Researcher: The target is an Hpt domain-containing protein from Planobispora siamensis, possibly just one domain of it, and the binder is a 79-residue minibinder.

The target sequence is FQTSVSLCSRLSGICRAPHLLDPVIIEELRETGATFTDRILPRYLRTASQTAAAIRLAAARCDMAELARLAHTLRGSSGTLAGTVLSGTCADLEQAANDGDRVAAAALAIAVEQQTYATCQALRATFTPSTG

The starting design is MASRRELERRFRRYARLARRALEQLRQMKEDGASRSALEAYYDFFEEILAGFREEFPDQPERVERISRRLQRAADRVMA

The predicted pose of the binder on its target:
């Protein structure tokens, strides 16, 4: 039977799954130095948020070519920074857009926006010192 | 000497990040990414190289040799 935590993650999106980030890549990123946390990561967080917003607008307009382009952009940078679940969902979105599957593309655009938020929060939690 | 080993590990890890970024750019080209998607990722790649120079200011010749090699390869992808 389903556990409360697993069901909550799938039904509401309130709970975050720790598997959003590839742990092998995360450990490599931890040892790159302060420039990663002070320069590379903030740029990704800003750009990913902007791209996810553009994805929702493109989906609302049924602009499949733009949707595929934006999905590919987010897919690349997210994969580089250990966001492999988001990168995979972006690949699915890109495929749905290229196939002209408007229903799948609309659903995947919503999933991408939700996963972008969650991935960014996971990256912040991973690389930002606790306020403690 | 422990700090030298740590510095060398960080250098190798950053260089690996930069190489993975180049390989991602190549993969995007092979996957048929649009010109604008390639350009957006190339800007991210360039930011990684700028960070490489910033992180290791005491090894400028080594950083520059690696960065120029990676930059030339990325420019070939964009050509």
């Amino acid at each position: 039977f389903q556990t409360s935590v697993s069901l909550c993650s799938r039904l509401s999106g309130i709970c975050r799954a720790p598997h959003l980030l590839d742990p092998v890549i995360i450990e490599e990123l931890r040892e790159t130095g302060a420039t990663f946390t002070d320069r590379i990561l903030p740029r990704y967080l800003r750009t990913a948020s902007q791209t996810a917003a553009a994805i929702r607008l493109a989906a609302a307009r049924c602009d499949m070519a733009e949707l595929a382009r934006l999905a590919h952009t987010l897919r690349g940078s997210s994969g580089t920074l250990a966001g492999t679940v988001l990168s995979g969902t972006c690949a699915d979105l890109e495929q749905a857009a290229n196939d002209g599957d408007r229903v799948a593309a609309a659903a995947l655009a919503i999933a991408v926006e939700q996963q972008t938020y969650a991935t960014c929060q996971a990256l912040r939690a991973t690389f930002t010192p606790s306020t403690g | 000497m422990a700090s030298r080993r740590e510095l060398e590990r960080r250098f190798r890890r950053y260089a690996r990040l930069a190489r993975r970024a180049l390989e991602q750019l190549r993969q995007m080209k092979e996957d048929g990414a649009s010109r604008s998607a390639l350009e957006a990722y190339y800007d991210f790649f360039e930011e990684i190289l700028a960070g490489f120079r910033e992180e290791f200011p005491d090894q400028p010749e080594r950083v520059e040799r690696i960065s120029r090699r990676l930059q030339r390869a990325a420019d070939r992808v964009m050509a």

Where does it sit?

Modeller: Mostly against target helices. The site includes acidic Glu28 and Glu31, a loop around Thr32, basic Arg39 and Arg43, nonpolar Leu29, Ile40 and Leu81, and a stretch from Arg69 to Thr80. All structures and binding effects here come from prediction, not from laboratory measurement.

Researcher: I'll name the binder's residues first, then the target residues they touch. What about Q24Y+S34Q+F44Y+E55Q? Gln24 in helix 1 rests on Gly76, and loop residue Ser34 on Arg69. In helix 2, Phe44 packs against Ile40, Ser77, Thr80 and Leu81, while Glu55 hydrogen-bonds to Thr35 and the backbone of Ala34 and Thr35.

Modeller: This mutant is predicted to destabilize the complex greatly, and has no reliable pose. A hydroxyl may suit Phe44's partly nonpolar surroundings poorly, but any of the changes could be responsible.

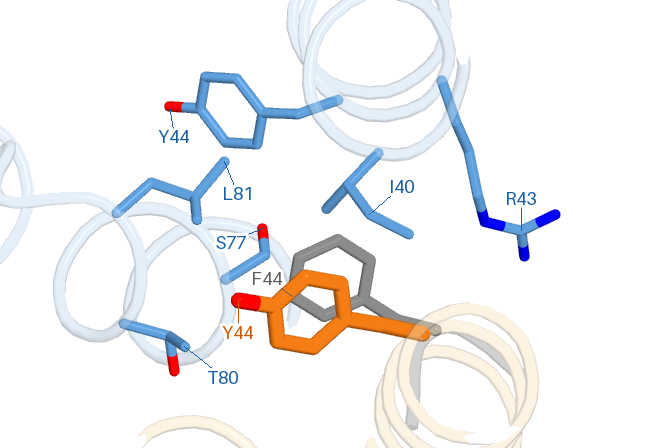
F44Y laid onto the earlier pose near target Ile40, Ser77, Thr80 and Leu81, with the old side chain gray, the new one orange and target residues blue. These views use one predicted model apiece and draw its polar contacts as dashes; the text follows the consensus of the predictions, so the two can differ.

Researcher: And Y14Q+A50Q? Tyr14 in helix 1 packs against Thr32, and Ala50 in helix 2 grazes Arg39.

Modeller: A large destabilization is predicted. Gln14 keeps the packing and hydrogen-bonds to Thr32's backbone and Thr35, Gln50 still only grazes Arg39, and binder Glu47 leaves Ile40. The new bonds may not repay the loss of an aromatic ring.

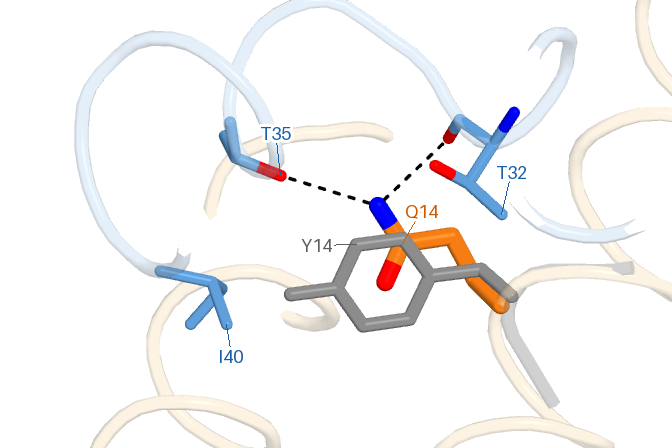
Y14Q with target Thr32, Thr35 and Ile40.

Researcher: What about E47R+A50Q? Glu47 in helix 2 lies against Arg39, Ile40 and Arg43, forming a salt bridge with Arg39, which Ala50 skims.

Modeller: The pair is predicted to destabilize the complex severely. Arg47 puts positive charge beside target Arg43, and Gln50 has no steady contact. Trading a salt bridge for repulsion is a likely cause.

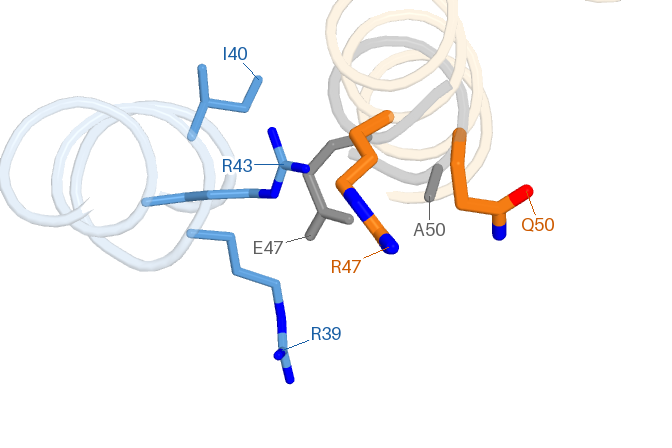
E47R and A50Q with target Arg39, Ile40 and Arg43.

Researcher: How does R10K+M28R+D43W+G51E fare? In helix 1, Arg10 brushes the Thr32 loop and Met28 packs on His72. In helix 2, Asp43 grazes Arg43, and Gly51 grazes Thr35 and Arg39.

Modeller: The predicted complex is far less stable, with no dependable placement for the binder. Several side chains grow considerably, so crowding is possible.

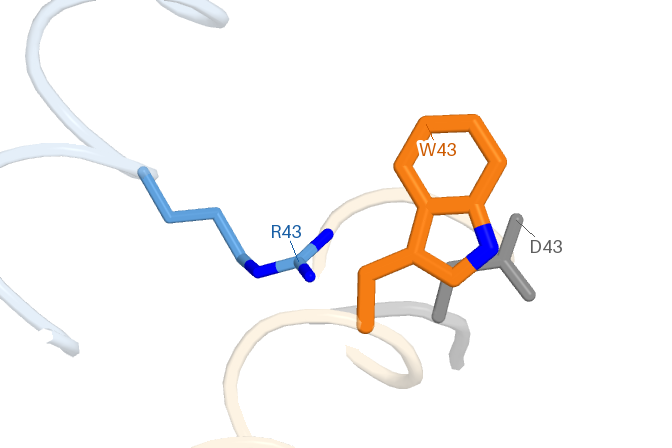
D43W with target Arg43.

Researcher: And I48L+E54Y, both in helix 2? Ile48 packs against Ile40, and Glu54 pairs with Arg39.

Modeller: They are predicted to destabilize the complex greatly, leaving the pose uncertain. Tyrosine gives up the negative charge, and leucine branches differently from isoleucine. Either might matter.

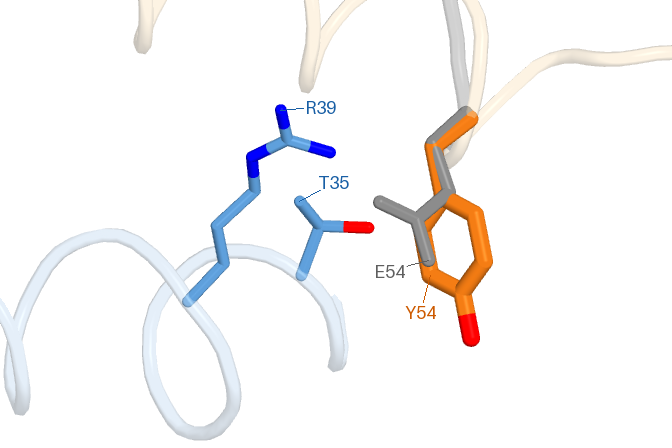
E54Y laid onto the earlier pose, with target Thr35 and Arg39.

Researcher: What of M28Q+F44Y+G51S? Met28 rests on His72, Phe44 covers the patch around Ile40 and Leu81, and Gly51 skims Thr35 and Arg39.

Modeller: Predicted stability falls sharply, and no clear pose emerges. Both mutants carrying F44Y fare badly, which casts suspicion on it without isolating it.

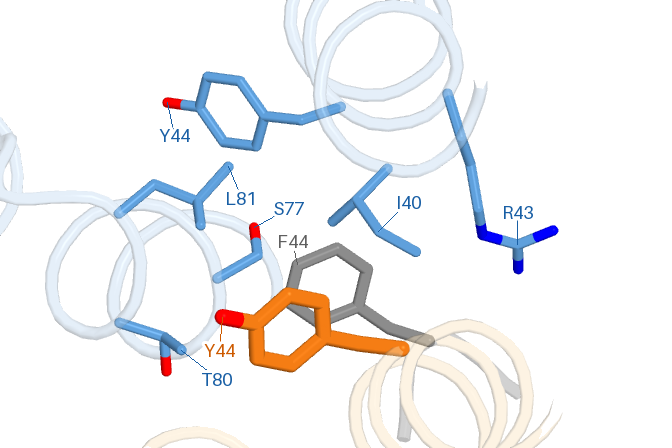
F44Y laid onto the earlier pose, with target Ile40, Ser77, Thr80 and Leu81.

Researcher: Consider R20G+D31E+E47A+E54K. In helix 1, Arg20 pairs with Glu28 and hydrogen-bonds to Thr80's backbone, while Asp31 pairs with Arg75. Glu47 and Glu54 bridge to Arg39.

Modeller: That is predicted to destabilize the complex heavily, with no trustworthy pose. It removes or reverses several complementary charges, and glycine may also loosen the helix.

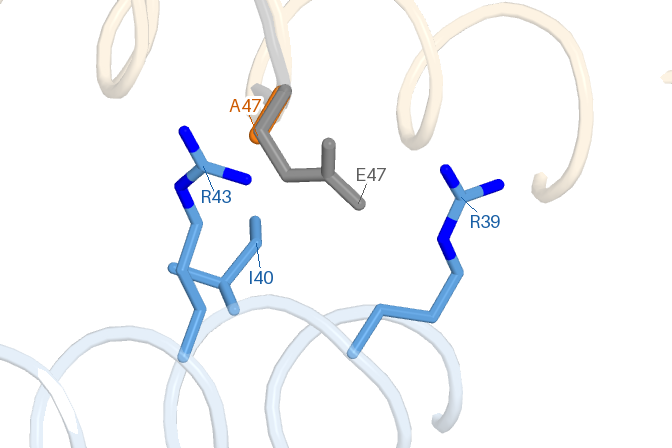
E47A with target Arg39, Ile40 and Arg43.

Researcher: And M28K+E47Y+E55T? Met28 contacts His72, Glu47 pairs with Arg39, and Glu55 bonds to Ala34 and Thr35.

Modeller: Strong destabilization is predicted, and the binder's position is unresolved. Tyrosine cannot form a salt bridge, and threonine may be too short to reach Glu55's partners.

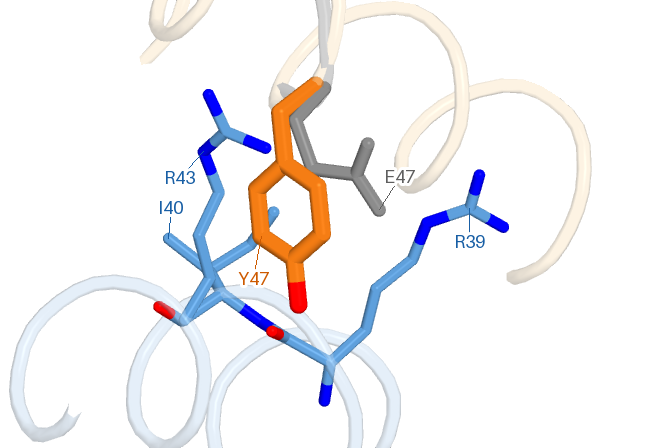
E47Y laid onto the earlier pose, with target Arg39, Ile40 and Arg43.

Researcher: What about L17A+R20M in helix 1? Leu17 packs against Leu29, and Arg20 holds Glu28 and Thr80's backbone.

Modeller: The complex is predicted to be greatly destabilized, without a reliable pose. Alanine probably leaves a gap at target Leu29, and methionine lacks arginine's charge and hydrogen-bond donors.

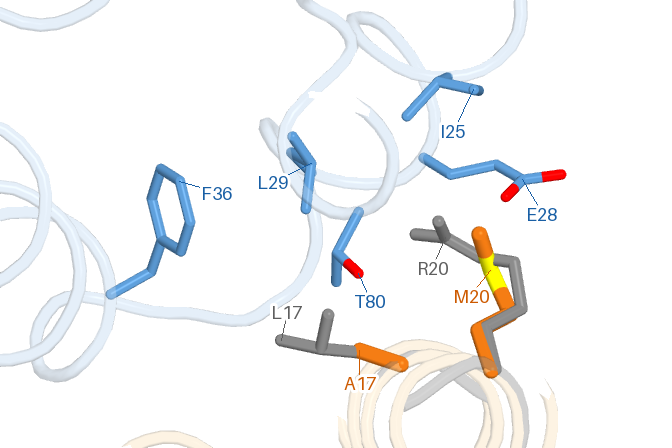
R20M and L17A laid onto the earlier pose, with target Glu28, Leu29 and Thr80.

Researcher: And E6Q+A50D? Glu6 in helix 1 has no steady target contact, and Ala50 grazes Arg39.

Modeller: This mutant is predicted to stabilize the complex and becomes the best design so far, so both changes carry forward. Asp50 forms a salt bridge with target Arg39, while Gln6 stays out of contact. Binder Arg10 gains packing on Thr32, and Arg20 loses its bond to Thr80. The added charge pair is the likeliest reason, though it isn't tested alone.

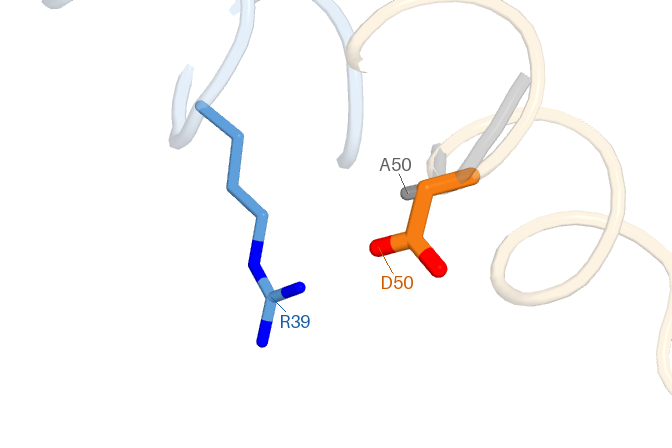
A50D with target Arg39.

Researcher: From there, what about R13K+L17K+E55R? Arg13 in helix 1 pairs with Glu31, packs on Glu28 and bonds to Glu27's backbone. Leu17 meets Leu29, and Glu55 bonds to Ala34 and Thr35.

Modeller: These changes are predicted to destabilize the complex severely, and the pose is uncertain. Lysine brings charge to a nonpolar contact, and arginine cannot accept hydrogen bonds as Glu55 presumably does.

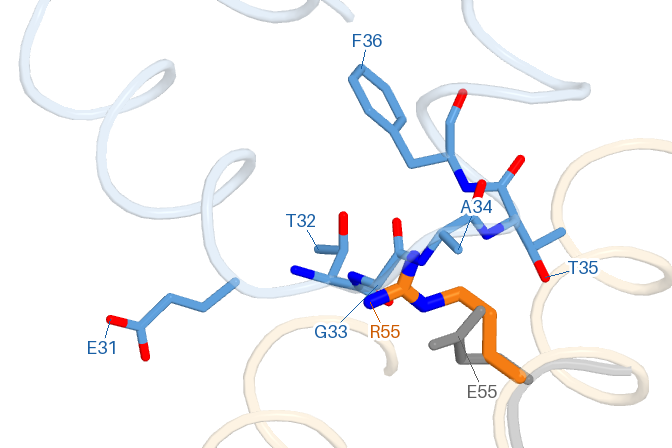
E55R laid onto the earlier pose, with target Gly33, Ala34 and Thr35.

Researcher: How about R10N+R13N+D43S? Arg10 packs on Glu31 and Thr32, Arg13 contacts Glu27, Glu28 and Glu31, and Asp43 grazes Arg43.

Modeller: The prediction is a more stable complex, making this the best design so far. Asn10 keeps the packing. Asn13 gives up the salt bridge but hydrogen-bonds to the backbone of Glu28 and Glu31. Ser43 bonds to target Arg43 through its side chain and backbone, and binder Phe44 gains packing there, though Ser34 leaves Arg69 and Glu47 leaves Ile40. Short polar side chains may fit more closely, but the credit is shared.

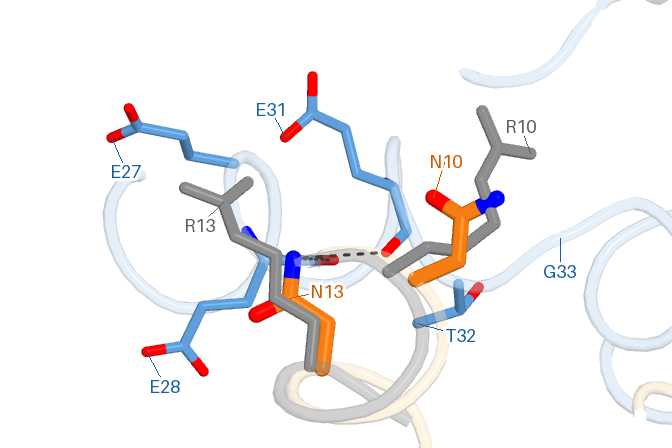
R13N and R10N with target Glu28, Glu31 and Thr32.

Researcher: With those kept, what about R16K+E47D? Arg16 in helix 1 packs and pairs with Glu28, and Glu47 now does both with Arg39 and Arg43.

Modeller: Predicted stability is essentially unchanged, so the pair is not adopted. Lys16 and Asp47 keep the salt bridges with less packing, suggesting that charge matters more than length here.

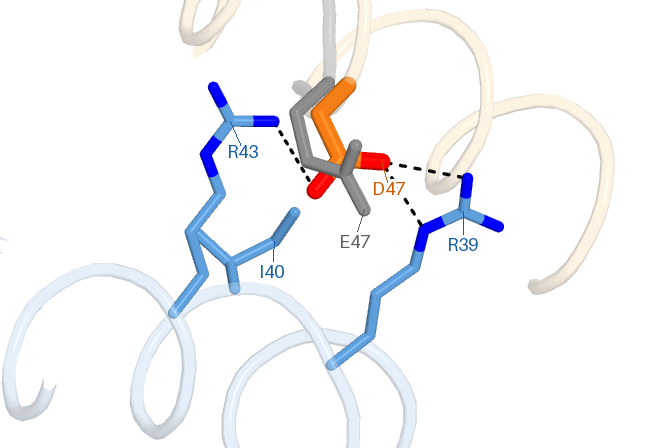
E47D with target Arg39, Ile40 and Arg43.

Researcher: And N10K+F44E+E47F? Asn10 packs on Glu31 and Thr32, Phe44 on Ile40, Arg43, Ser77, Thr80 and Leu81, and Glu47 bridges Arg39 and Arg43.

Modeller: The mutant is predicted to destabilize the complex greatly. Lys10 only brushes the loop, Glu44 swaps broad packing for a salt bridge with Arg43, and Phe47 packs without pairing. Binder Asp50 also loses its bridge to Arg39. The ring and the acid apparently cannot trade places.

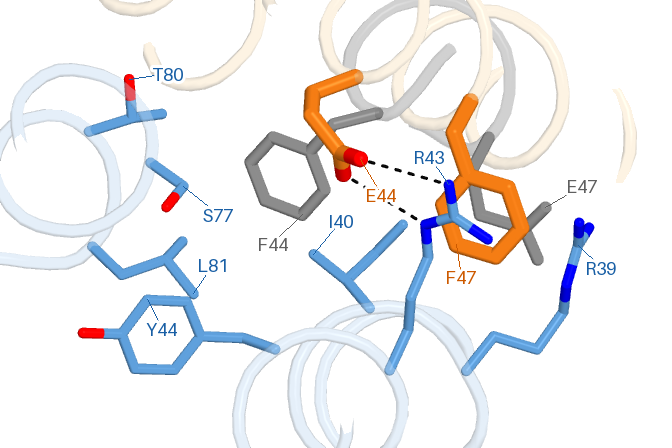
F44E and E47F with target Arg39, Ile40, Arg43, Thr80 and Leu81.

Researcher: What about Y14F+R16L+Q24L+I48H? Tyr14 rests on Thr32, Arg16 pairs with Glu28, Gln24 skims Arg75, Gly76, Gly79 and Thr80, and Ile48 packs on Ile40.

Modeller: A steep loss of stability is predicted, with no clear pose. Helix 1 loses polar groups while a nonpolar contact in helix 2 gains one, and either could contribute.

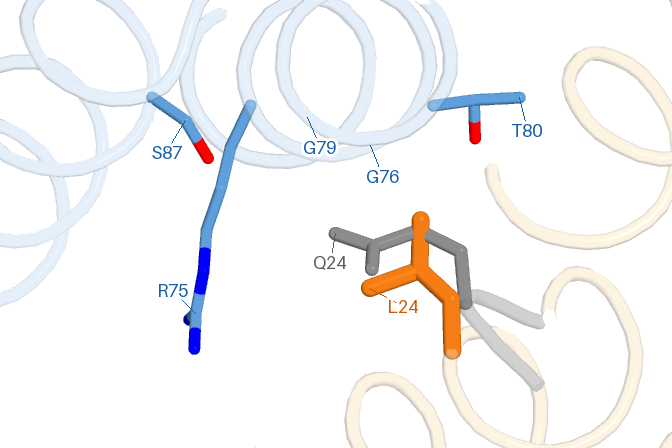
Q24L laid onto the earlier pose, with target Arg75, Gly76, Gly79 and Thr80.

Researcher: And D31Y+G51F? Asp31 pairs with Arg75, and Gly51 skims Thr35 and Arg39.

Modeller: Together they are predicted to destabilize the complex strongly. Tyr31 packs on target His72 and Arg75, and Phe51 on Thr35, Arg39 and Ile40. But the bridge to Arg75 goes, as do those from binder Glu47 and Asp50 to Arg39. The added packing seems not to compensate.

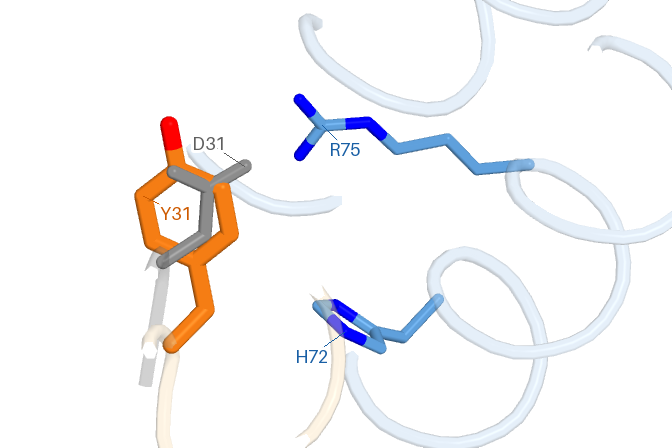
D31Y with target His72 and Arg75.

Researcher: What of R9K+S43D+I48Q+E55Q? Arg9 in helix 1 pairs with Glu31, Ser43 bonds to Arg43, Ile48 packs on Ile40, and Glu55 bonds to Ala34 and Thr35.

Modeller: The predicted complex is much less stable and its pose unreliable. Glutamine may be too polar against target Ile40, and a weaker hydrogen-bond acceptor than Glu55.

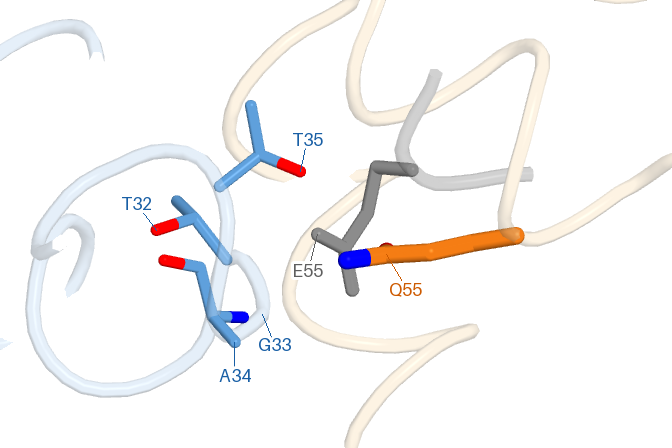
E55Q laid onto the earlier pose, with target Gly33, Ala34 and Thr35.

Researcher: How does R16K+M28L+S34P+E47D fare? Arg16 pairs with Glu28, Met28 packs on His72, Ser34 grazes Arg69, and Glu47 bridges Arg39 and Arg43.

Modeller: It is predicted to stabilize the complex and carries forward as the best design so far. The salt bridges persist, Leu28 packs on His72, and Pro34 on Arg69 and His72. Since R16K+E47D alone is neutral, the gain probably comes from M28L, S34P or both. Proline may stiffen the binder's loop while adding contact.

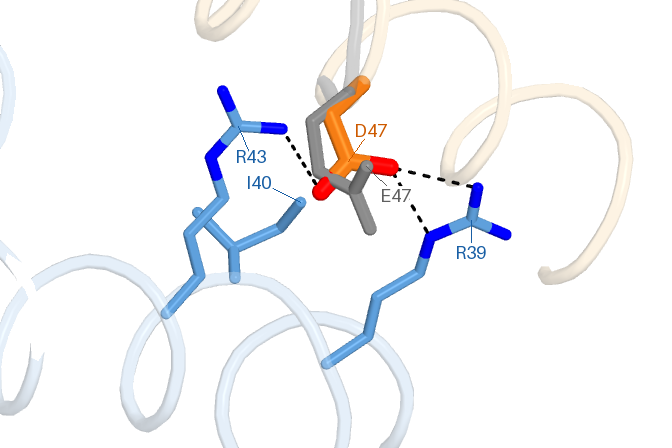
E47D with target Arg39, Ile40 and Arg43.

Researcher: And N10D+N13V+Y41K+D47S? Asn10 packs on Glu31 and Thr32, and Asn13 bonds to the backbone of Glu28 and Glu31. Tyr41 in helix 2 rests on Gly76 and Ser77 and bonds to Thr80, while Asp47 bridges Arg39 and Arg43.

Modeller: This is predicted to destabilize the complex greatly, with no dependable pose. Asp10 may repel target Glu31, and the other changes remove an amide, a ring and a charge that all made contacts.

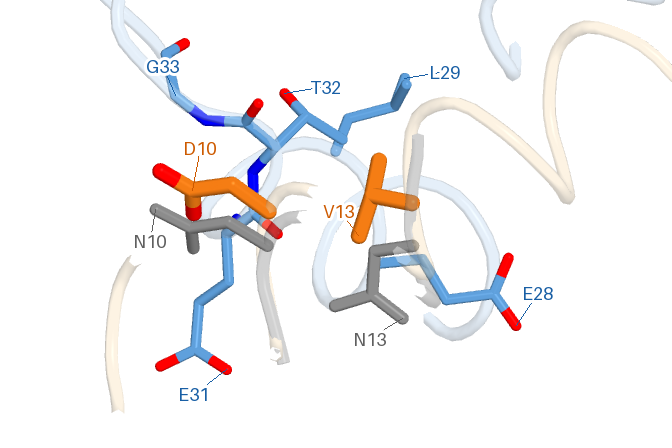
N13V and N10D laid onto the earlier pose, with target Glu28, Glu31 and Thr32.

Researcher: Which design is best overall?

Modeller: The one carrying E6Q+R10N+R13N+R16K+M28L+S34P+D43S+E47D+A50D. Its complex is predicted to be far more stable than the starting one, with a confidently modelled interface.

Its sequence is MASRRQLERNFRNYAKLARRALEQLRQLKEDGAPRSALEAYYSFFEDILDGFREEFPDQPERVERISRRLQRAADRVMA

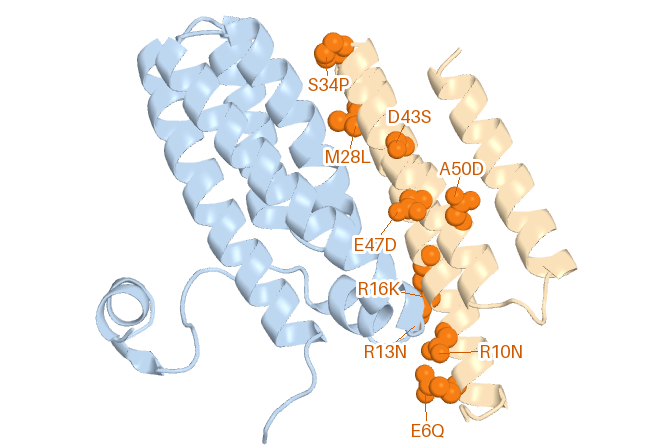
The whole final complex, with the target pale blue, the binder pale orange and side chains that differ from the start as orange spheres.

Researcher: What does this target want from a binder?

Modeller: The predictions favor acids at binder positions 47, 50 and 54 facing target Arg39 and Arg43, and at 31 facing Arg75. They favor bases at 9, 16 and 20 facing Glu31 and Glu28. Short polar side chains suit 10, 13 and 43, and Glu55 supplies hydrogen bonds to target Ala34 and Thr35.

For packing, they favor binder Phe44 and Ile48 at target Ile40, Leu17 at Leu29, Tyr14 at Thr32, Tyr41 and Gln24 near Gly76, and Leu28 and Pro34 at His72.

They disfavor positive charge beside the target's arginines, polar groups at the nonpolar contacts, and bulky rings replacing salt bridges. Every mutant combines changes, so these preferences are firmer as a pattern than at any single position.